# Editing an antibody Fv against integration host factor subunit beta

The surface covered by the modelled binder is a short, continuous stretch of integration host factor subunit beta from Rhodopseudomonas palustris. It runs from the end of one helix, through a loop, into the next helix, and it mixes charged, polar and hydrophobic side chains.

Target sequence: MIKSELVQRIAEHNPHLYQRDVENIVNAILDEIVDALARGDRVELRGFGAFSVKHRPARAGRNPRTGAHVPVDQKSVPFFKTGKEMRERLNREPGNTDTGA

Starting antibody Fv: VH: QVQLQQSGPRLVRPSQTLSLTCAISGDSVSNKSVFWSWIRQSPSRGLEWLGRTILYGKVYNDYAVSVKSRITVNPDTSRNQFTLQLNSVTPEDTALYYCARTNRGSSDGLEGAFEYWGQGTLVTVSS VL: QSALTQPASVSGSPGQSITISCTGTSSDVRYFKYVNWYQQHPDKAPKVLLYENSKRPSGVSSRFSGSKSGNTASLTISGLQAEDQADYHCSSKANLTEQVFGGGTKLTVL

Co-folded model of the target and the binder:
């Protein structure tokens, strides 16, 4: 599913909104998450999961002030950790009798 | 061509209900891609959006806060029209009333603009 | 009361350019993002002139142009002509569903 398909599905469930407003809301949510991660902040969404940034040392370098060997933090990568509810839903086996609901 | 033809009484007494009808040709009131709106115009307040309806599986309505307690907009698929009812009118409700259509989706043209208008109905509220 | 402020009147001579402003009063600029403009001649319904701040529908002269900066949208009419004498209205959203109009501007062509 691509973003335009997501926007269309949300708009179909919210006929009282203009399609451009649905698209603007989706973009705003994504942009807020990106902006928070770019600041080094964490984004926690109850019932969904959490976004954070992990810093990975590239290789040893030298501190220009002290000459000491230090990990050079040359990589920042996004990291997502699922909440409990999402993990349970993703690991539910097809045909499980408890999913009769 | 889409055309909107208005009808209804032009004189209403205070405390009564103002009722107007907008008949649609060249489109369907059940068109899922458009909103059907009522707008009024007076010298003291200019153009004033009152509310709208859309049929999308069921009826969805949105109303201006200023009239929300008194207004109802209903689509009628059997007659291909939509109506305005404004309860408990006062002389301040005297205005030229318009019905209008807007596109809901951007791929269908002028999204968010009132592209088609009825001819207008001047309604006077006085005793 | 209008939530959008327009000058009550403007005037110009044939061939000149004039600008009509539309200023939002809300602190929430998210709803003053897309402004539409309407031209209304006497005894006629309004007609869409511009939508989404600056876009022209088919059949609208390129003499009409629009812009928006911060909380103010502008309609500019270049090469003013006698038939441009009309009322001009701006509109935008007040919230996710509600629309509001400016008070209108009467343009007189001298």
């Amino acid at each position: 599913m691509i973003k335009s398909e997501l926007v269309q599905r949300i708009a179909e469930h919210n006929p009282h909104l203009y399609q451009r407003d649905v698209e603007n809301i989706v973009n705003a949510i994504l942009d807020e998450i990106v902006d928070a991660l770019a600041r080094g902040d964490r984004v926690e969404l109850r019932g969904f999961g959490a976004f954070s940034v992990k810093h990975r040392p590239a290789r040893a370098g030298r501190n220009p002030r002290t000459g000491a060997h230090v990990p050079v933090d040359q990589k920042s990568v996004p990291f997502f950790k699922t909440g409990k509810e999402m993990r349970e839903r993703l690991n539910r086996e097809p045909g499980n009798t408890d999913t009769g609901a | 061509q889409v055309q909107l033809q208005q009808s209804g009484p032009r004189l209403v007494r205070p405390s009564q209900t103002l009722s107007l009808t907008c008949a649609i040709s060249g489109d369907s009131v059940s068109n899922k891609s458009v909103f059907w709106s009522w707008i009024r115009q007076s010298p003291s307040r200019g153009l004033e959006w009152l509310g709208r309806t859309i049929l999308y599986g069921k009826v969805y309505n949105d109303y201006a806060v200023s009239v929300k307690s008194r207004i109802t907009v209903n689509p009628d698929t059997s007659r291909n029209q939509f109506t305005l009812q404004l309860n408990s009118v006062t002389p301040e409700d005297t205005a030229l009333y318009y019905c209008a259509r807007t596109n809901r989706g951007s791929s269908d043209g002028l999204e968010g603009a009132f592209e088609y208008w009825g001819q207008g109905t001047l309604v006077t509220v006085s005793s | 009361q209008s939530a959008l402020t327009q000058p009550a009147s403007v005037s110009g001579s044939p061939g000149q350019s004039i600008t009509i402003s539309c200023t939002g009063t809300s602190s929430d600029v998210r709803y003053f993002k897309y402004v539409n403009w309407y031209q209304q001649h006497p005894d006629k319904a309004p007609k869409v002139l511009l939508y989404e701040n600056s876009k022209r529908p088919s059949g609208v002269s390129s003499r009409f142009s629009g812009s928006k900066s911060g909380n103010t949208a502008s309609l500019t009419i270049s090469g003013l002509q006698a038939e441009d004498q009309a009322d001009y209205h701006c509109s935008s959203k007040a919230n996710l569903t509600e629309q509001v109009f400016g008070g209108g501007t009467k343009l007189t062509v001298l």

The site comprises target A11 and E12 in the first helix, N14 to Y18 in the loop, and Q19, R20, D21, N24 and I25 in the second helix. Antibody residues are numbered sequentially along each chain. All structures and binding outcomes described here are computational predictions, not measurements.

Each variant is made from, and compared with, the current lead. Initially this is the starting Fv, which has no reliable placement on the target.

## Light-chain Y34L

This edit replaces a CDR-L1 tyrosine, whose contacts cannot be assigned, with leucine. When it comes to Y34L, predicted binding stays about where it was. The placement remains uncertain, so there are no contacts to explain why losing the ring and hydroxyl is tolerated. The edit is not kept.

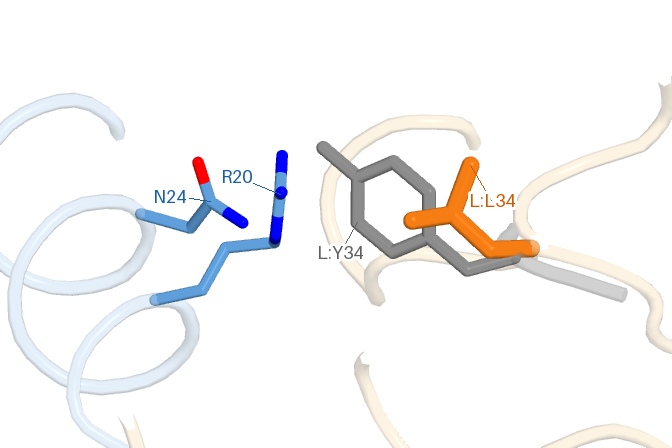
Light-chain Y34L is shown with the old side chain in gray, the new one in orange, and target R20 and N24 in blue. Here and below, any dashes link polar atoms that lie close in one sampled model; a bond that most other predictions lack is treated as absent in the text.

## Heavy-chain F35A

A CDR-H1 phenylalanine, also without assignable partners, is cut back to alanine. Against the current lead, F35A is predicted to be roughly equivalent, and it is set aside. Since neither design docks reliably, the tie says little about the ring's value in a formed interface.

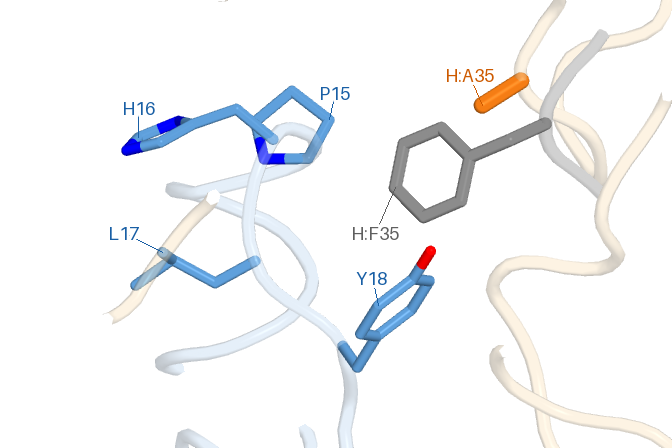
Heavy-chain F35A is shown with target P15, H16, L17 and Y18.

## Heavy-chain N103P + R104K

At two CDR-H3 positions with undefined contacts, proline constrains the backbone and lysine keeps the positive charge with fewer hydrogen-bond donors. If the binder takes on both edits, its engagement is expected to be preserved. No clear binding mode emerges, and neither edit is retained.

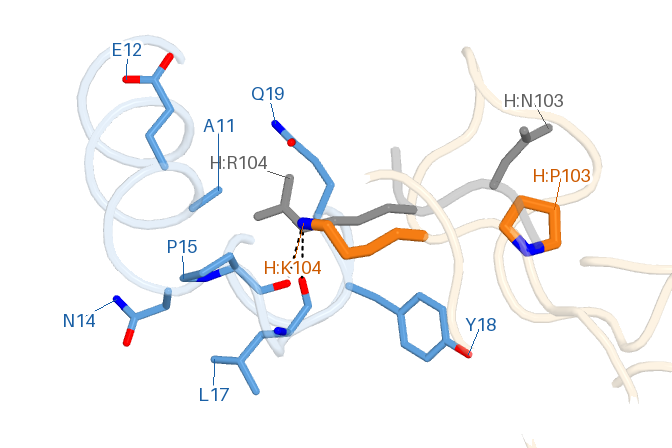
Heavy-chain N103P + R104K appears with target A11, E12, N14, P15, L17, Y18 and Q19.

## Heavy-chain I54V

This edit shortens a CDR-H2 isoleucine of unknown contacts by one carbon. With I54V, modelled binding is essentially unchanged. The complex stays unresolved after this conservative exchange, and isoleucine remains.

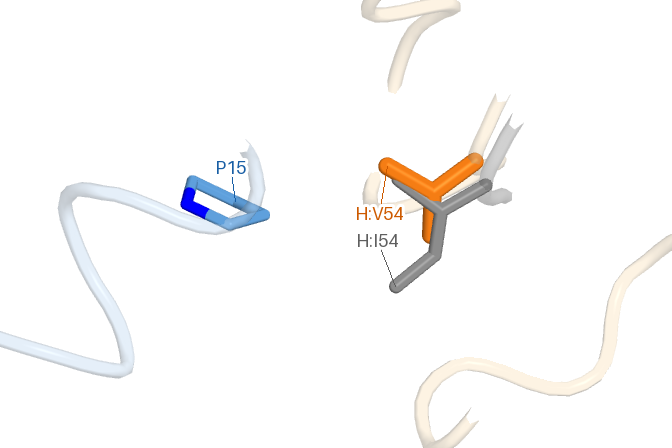
Heavy-chain I54V is shown with target P15.

## Heavy-chain E111Y + light-chain L96D

A CDR-H3 glutamate becomes aromatic while a CDR-L3 leucine becomes acidic, and neither has established partners. Relative to the current lead, predicted binding is weaker. Without a trustworthy structure, the loss cannot be traced to a contact or to either edit alone. Both are discarded.

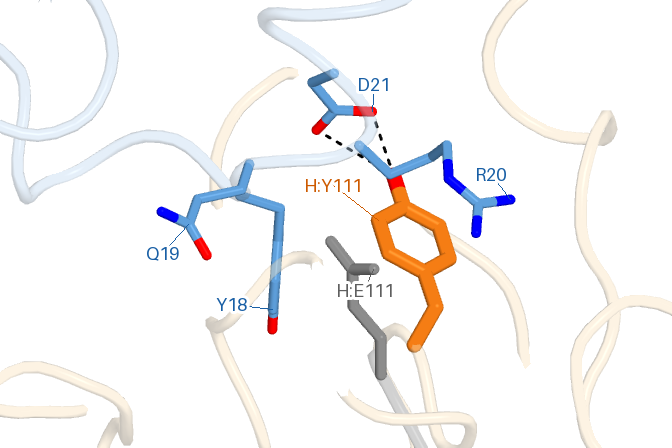
Heavy-chain E111Y appears with target Y18, Q19, R20 and D21.

## Heavy-chain R104T

The CDR-H3 arginine, its partners undefined, gives way to a short, neutral threonine. If the binder takes on R104T, its engagement is predicted to be impaired, so arginine stays. The variant has no dependable placement, but the earlier tolerance of lysine, alongside N103P, suggests that length or positive charge matters here.

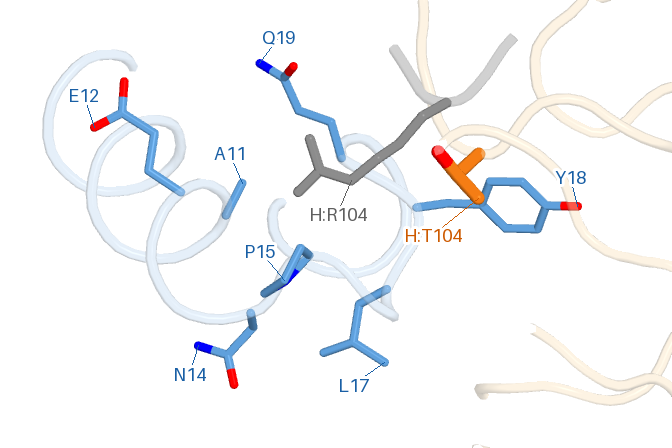
Heavy-chain R104T is shown with target A11, E12, N14, P15, L17, Y18 and Q19.

## Heavy-chain Y56S

Serine replaces a CDR-H2 tyrosine with no assigned contacts, keeping a hydroxyl but removing the ring. For Y56S, computed binding holds about level. The docking is again too uncertain to interpret, and the starting Fv remains the current lead.

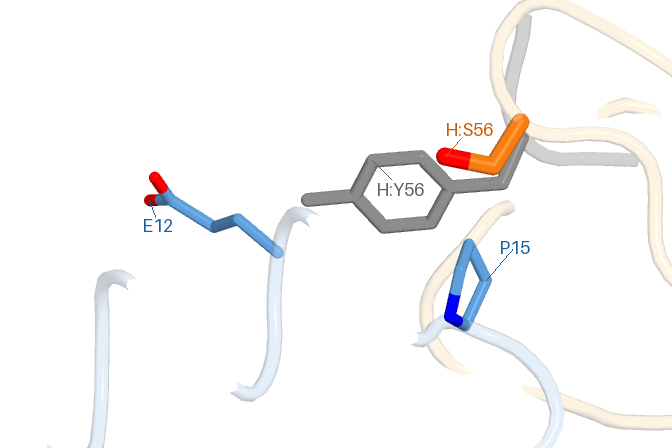
Heavy-chain Y56S is shown with target E12 and P15.

## Heavy-chain G105Y

A CDR-H3 glycine, which has no side chain to offer the target, becomes tyrosine. Compared with the current lead, G105Y is predicted to bind more strongly, and it is carried forward.

The Fv now adopts a credible pose in which heavy-chain Y105 rests against target Q19. Replacing glycine may narrow the loop's range of conformations while adding packing surface, although the two effects cannot be separated.

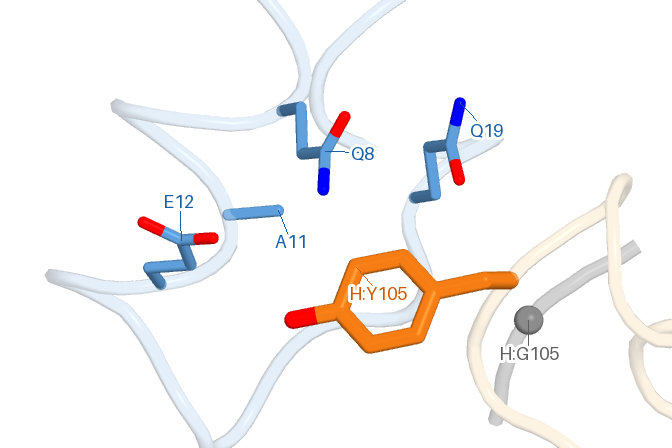
Heavy-chain G105Y appears with target Q8, A11, E12 and Q19.

## Heavy-chain F35Y + Y56R

In the current lead, heavy-chain F35 lies across target P15, H16, L17 and Y18, while heavy-chain Y56 contacts target E12 and P15. If the binder takes on F35Y + Y56R, its engagement is expected to suffer.

The defined pose disappears, and the pair is rejected. An added hydroxyl may crowd the target loop, or arginine may sit poorly against its proline despite the nearby glutamate. Either edit could be responsible.

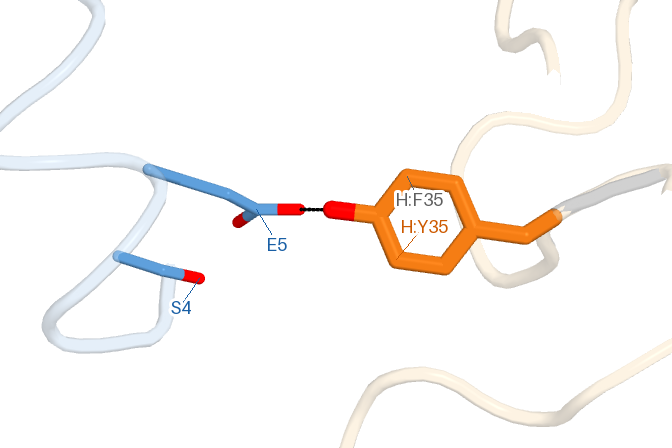
Heavy-chain F35Y is shown with target S4 and E5, with the old binder laid onto the new pose.

## Heavy-chain Y56P + R104Y

Heavy-chain Y56 touches target E12 and P15. Heavy-chain R104 hydrogen-bonds to the backbone of target A11, P15 and L17, packs against P15 and Y18, and makes a backbone-to-backbone hydrogen bond with Q19. When it comes to Y56P + R104Y, predicted binding gets worse.

No reliable placement survives. Tyrosine cannot reproduce the spread of donors that arginine offers to backbone carbonyls, which is a plausible cause, but proline may also distort CDR-H2. Neither edit is kept.

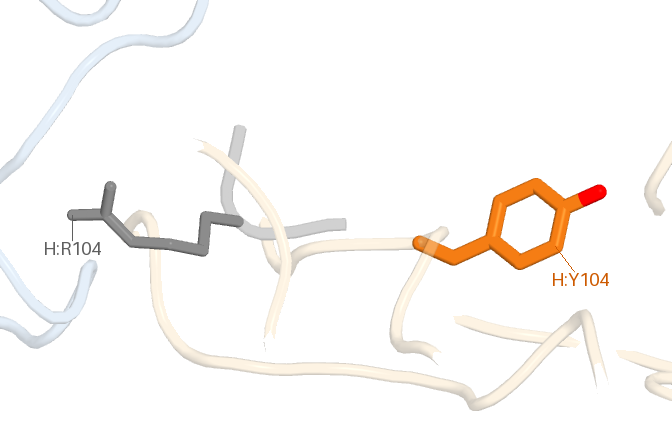
Heavy-chain R104Y is shown with the old binder laid onto the new pose and no target residue close enough to draw.

## Heavy-chain T102W + R104V

Heavy-chain T102 in CDR-H3 both hydrogen-bonds to and packs against target Y18, while heavy-chain R104 holds the neighbouring target backbone. Set against the current lead, T102W + R104V gives weaker predicted binding and is dropped.

The variant no longer docks convincingly. Tryptophan may be too large for the space beside target Y18, and valine has no side-chain donors, so either edit could account for the loss.

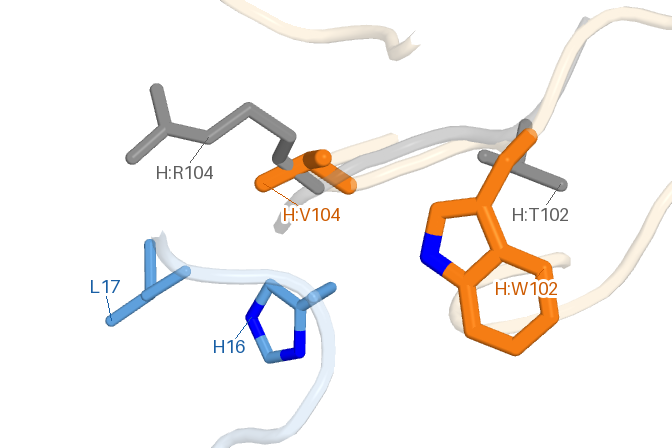
Heavy-chain T102W + R104V appears with target H16 and L17, with the old binder laid onto the new pose.

## Light-chain Q99H

Light-chain Q99 in CDR-L3 forms a hydrogen bond with target Y18. If the binder takes on Q99H, its engagement is predicted to be enhanced, and this variant becomes the current lead.

Histidine keeps the hydrogen bond and adds packing against the same tyrosine. A flat, polar ring probably suits this partner because it can meet both its hydroxyl and its aromatic surface. The gain comes although heavy-chain I54 loses contact with target P15.

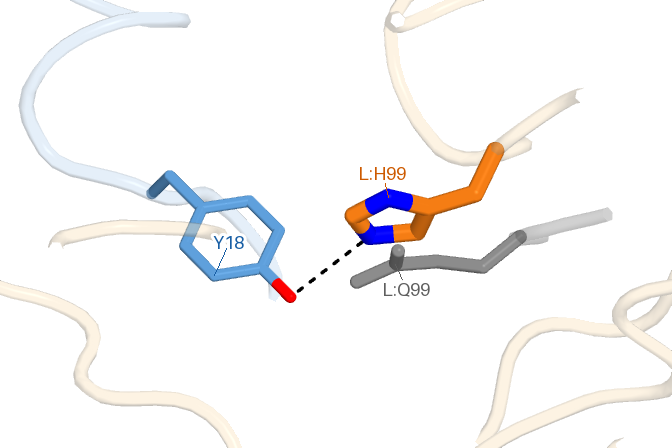
Light-chain Q99H is shown with target Y18.

## Heavy-chain Y105D

The CDR-H3 tyrosine resting on target Q19 becomes a small, acidic aspartate. With Y105D, modelled binding stays roughly where it was, and tyrosine is retained.

Aspartate still contacts target Q19, suggesting that a ring is not essential here. Elsewhere, light-chain R30 gains a salt bridge to target E32 while heavy-chain E111 loses one to target R20, and these changes may offset each other.

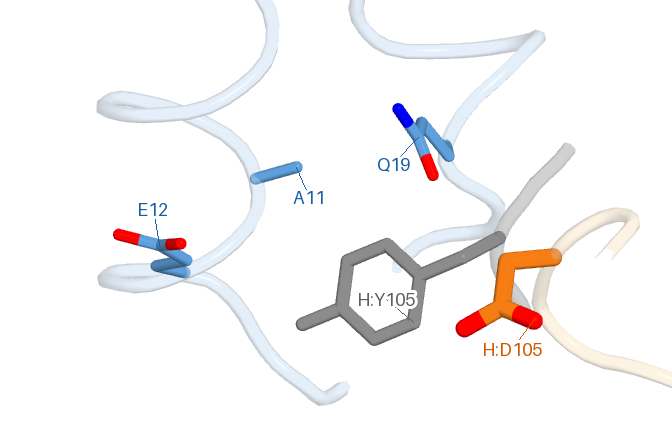
Heavy-chain Y105D appears with target A11, E12 and Q19.

## Heavy-chain Y56A + light-chain K93Q

Heavy-chain Y56 now leans on target P15, and light-chain K93 in CDR-L3 forms a salt bridge with target D21. Against the current lead, Y56A + K93Q is predicted to bind far more strongly. Both edits are carried forward.

Alanine still touches target P15, while glutamine packs against target Y18 and hydrogen-bonds to R20 and D21. Heavy-chain I54 regains target P15, heavy-chain S106 adds a hydrogen bond to target Q19, and light-chain K33 packs against target N24. Heavy-chain Y60 loses its contact with target H16, and heavy-chain E111 its salt bridge with target R20.

Less bulk in CDR-H2 may let the target loop settle more closely, and glutamine may suit adjacent basic and acidic residues better than lysine does. Neither edit is tested alone, so the improvement belongs to the pair.

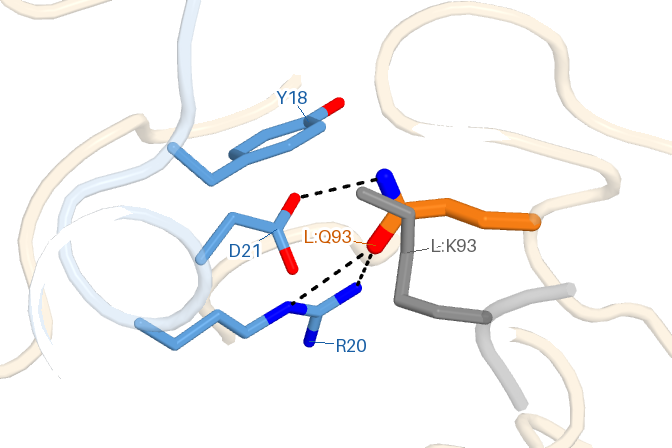
Light-chain K93Q is shown with target Y18, R20 and D21.

## Heavy-chain Y105Q

The tyrosine lying against target Q19 is exchanged for a flexible glutamine. If the binder takes on Y105Q, its engagement is expected to be impaired, so the edit is rejected.

Glutamine still reaches target Q19, but other contacts shift. Heavy-chain F35 leaves target P15, and heavy-chain T102 stops packing against target Y18. Heavy-chain R104 loses its hydrogen bond to the target N14 backbone while gaining packing against L17 and Y18. Position 105 may therefore influence how the surrounding residues are seated.

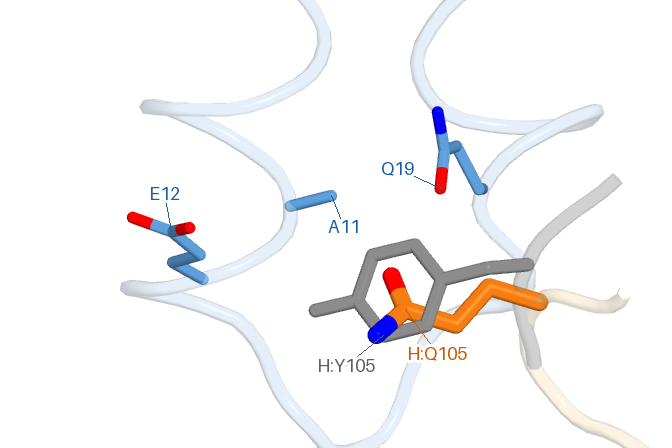
Heavy-chain Y105Q appears with target A11, E12 and Q19.

## Heavy-chain T102L

Leucine replaces the CDR-H3 threonine that touches and hydrogen-bonds to target Y18. When it comes to T102L, predicted binding gets much worse, and threonine stays.

The Fv loses its defined placement. Leucine is larger and lacks a hydroxyl, so crowding, the missing hydrogen bond or both may be responsible. This reading also fits the earlier variant containing T102W.

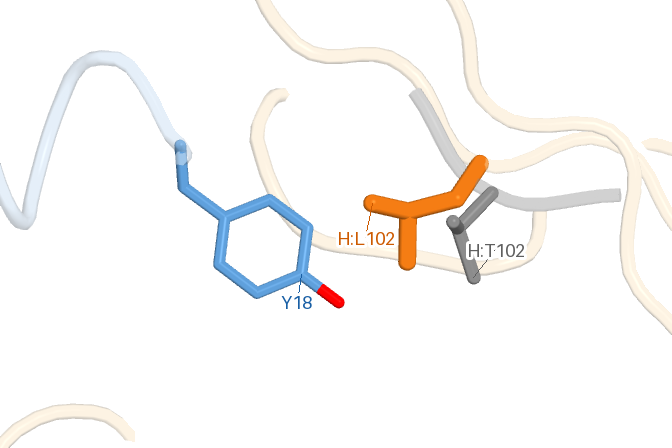
Heavy-chain T102L is shown with target Y18.

## The resulting design

The best design combines heavy-chain Y56A + G105Y with light-chain K93Q + Q99H. It is predicted to bind far better than the starting Fv, although its modelled interface carries only moderate confidence.

Final sequence: VH: QVQLQQSGPRLVRPSQTLSLTCAISGDSVSNKSVFWSWIRQSPSRGLEWLGRTILAGKVYNDYAVSVKSRITVNPDTSRNQFTLQLNSVTPEDTALYYCARTNRYSSDGLEGAFEYWGQGTLVTVSS VL: QSALTQPASVSGSPGQSITISCTGTSSDVRYFKYVNWYQQHPDKAPKVLLYENSKRPSGVSSRFSGSKSGNTASLTISGLQAEDQADYHCSSQANLTEHVFGGGTKLTVL

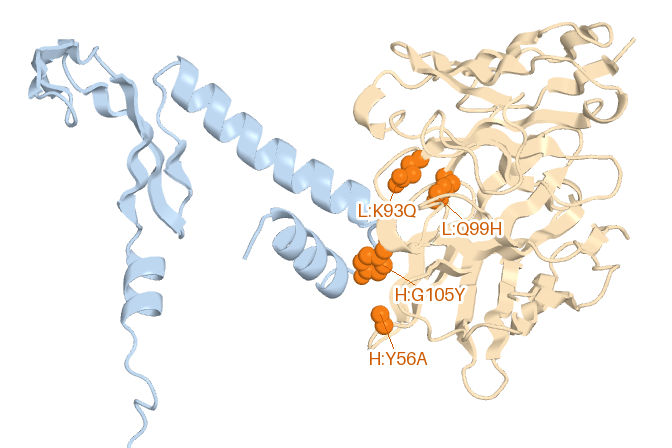
The whole final complex is shown with the target in pale blue, the binder in pale orange, and side chains that differ from the start as orange spheres.

## What this target wants from a binder

The predictions favor surrounding target Y18 with side chains that combine packing and hydrogen bonding: a small hydroxyl-bearing threonine at heavy-chain 102, histidine at light-chain 99, and glutamine at light-chain 93, which also bonds to target R20 and D21. They favor a long donor, arginine, at heavy-chain 104 to hold the target backbone. Heavy-chain F35 covers the loop, while heavy-chain I54, A56 and Y60 meet target P15. The support for heavy-chain A56 and light-chain Q93 is joint.

Along the second helix, tyrosine at heavy-chain 105 suits target Q19, with aspartate comparable in the one background tested. Heavy-chain E111 and light-chain E52 engage target R20, light-chain K33 and Y34 hydrogen-bond to target N24, and light-chain L96 offers a hydrophobic surface to target L17 and I25. These supporting roles rest mainly on the modelled structure.

The predictions disfavor a larger hydrophobic residue at heavy-chain 102 most sharply, and also threonine at heavy-chain 104 and glycine or glutamine at heavy-chain 105. The other losses involve paired edits and cannot be assigned to one position. Overall, they favor close packing and well-placed hydrogen bonds around the target loop, even at the cost of salt bridges.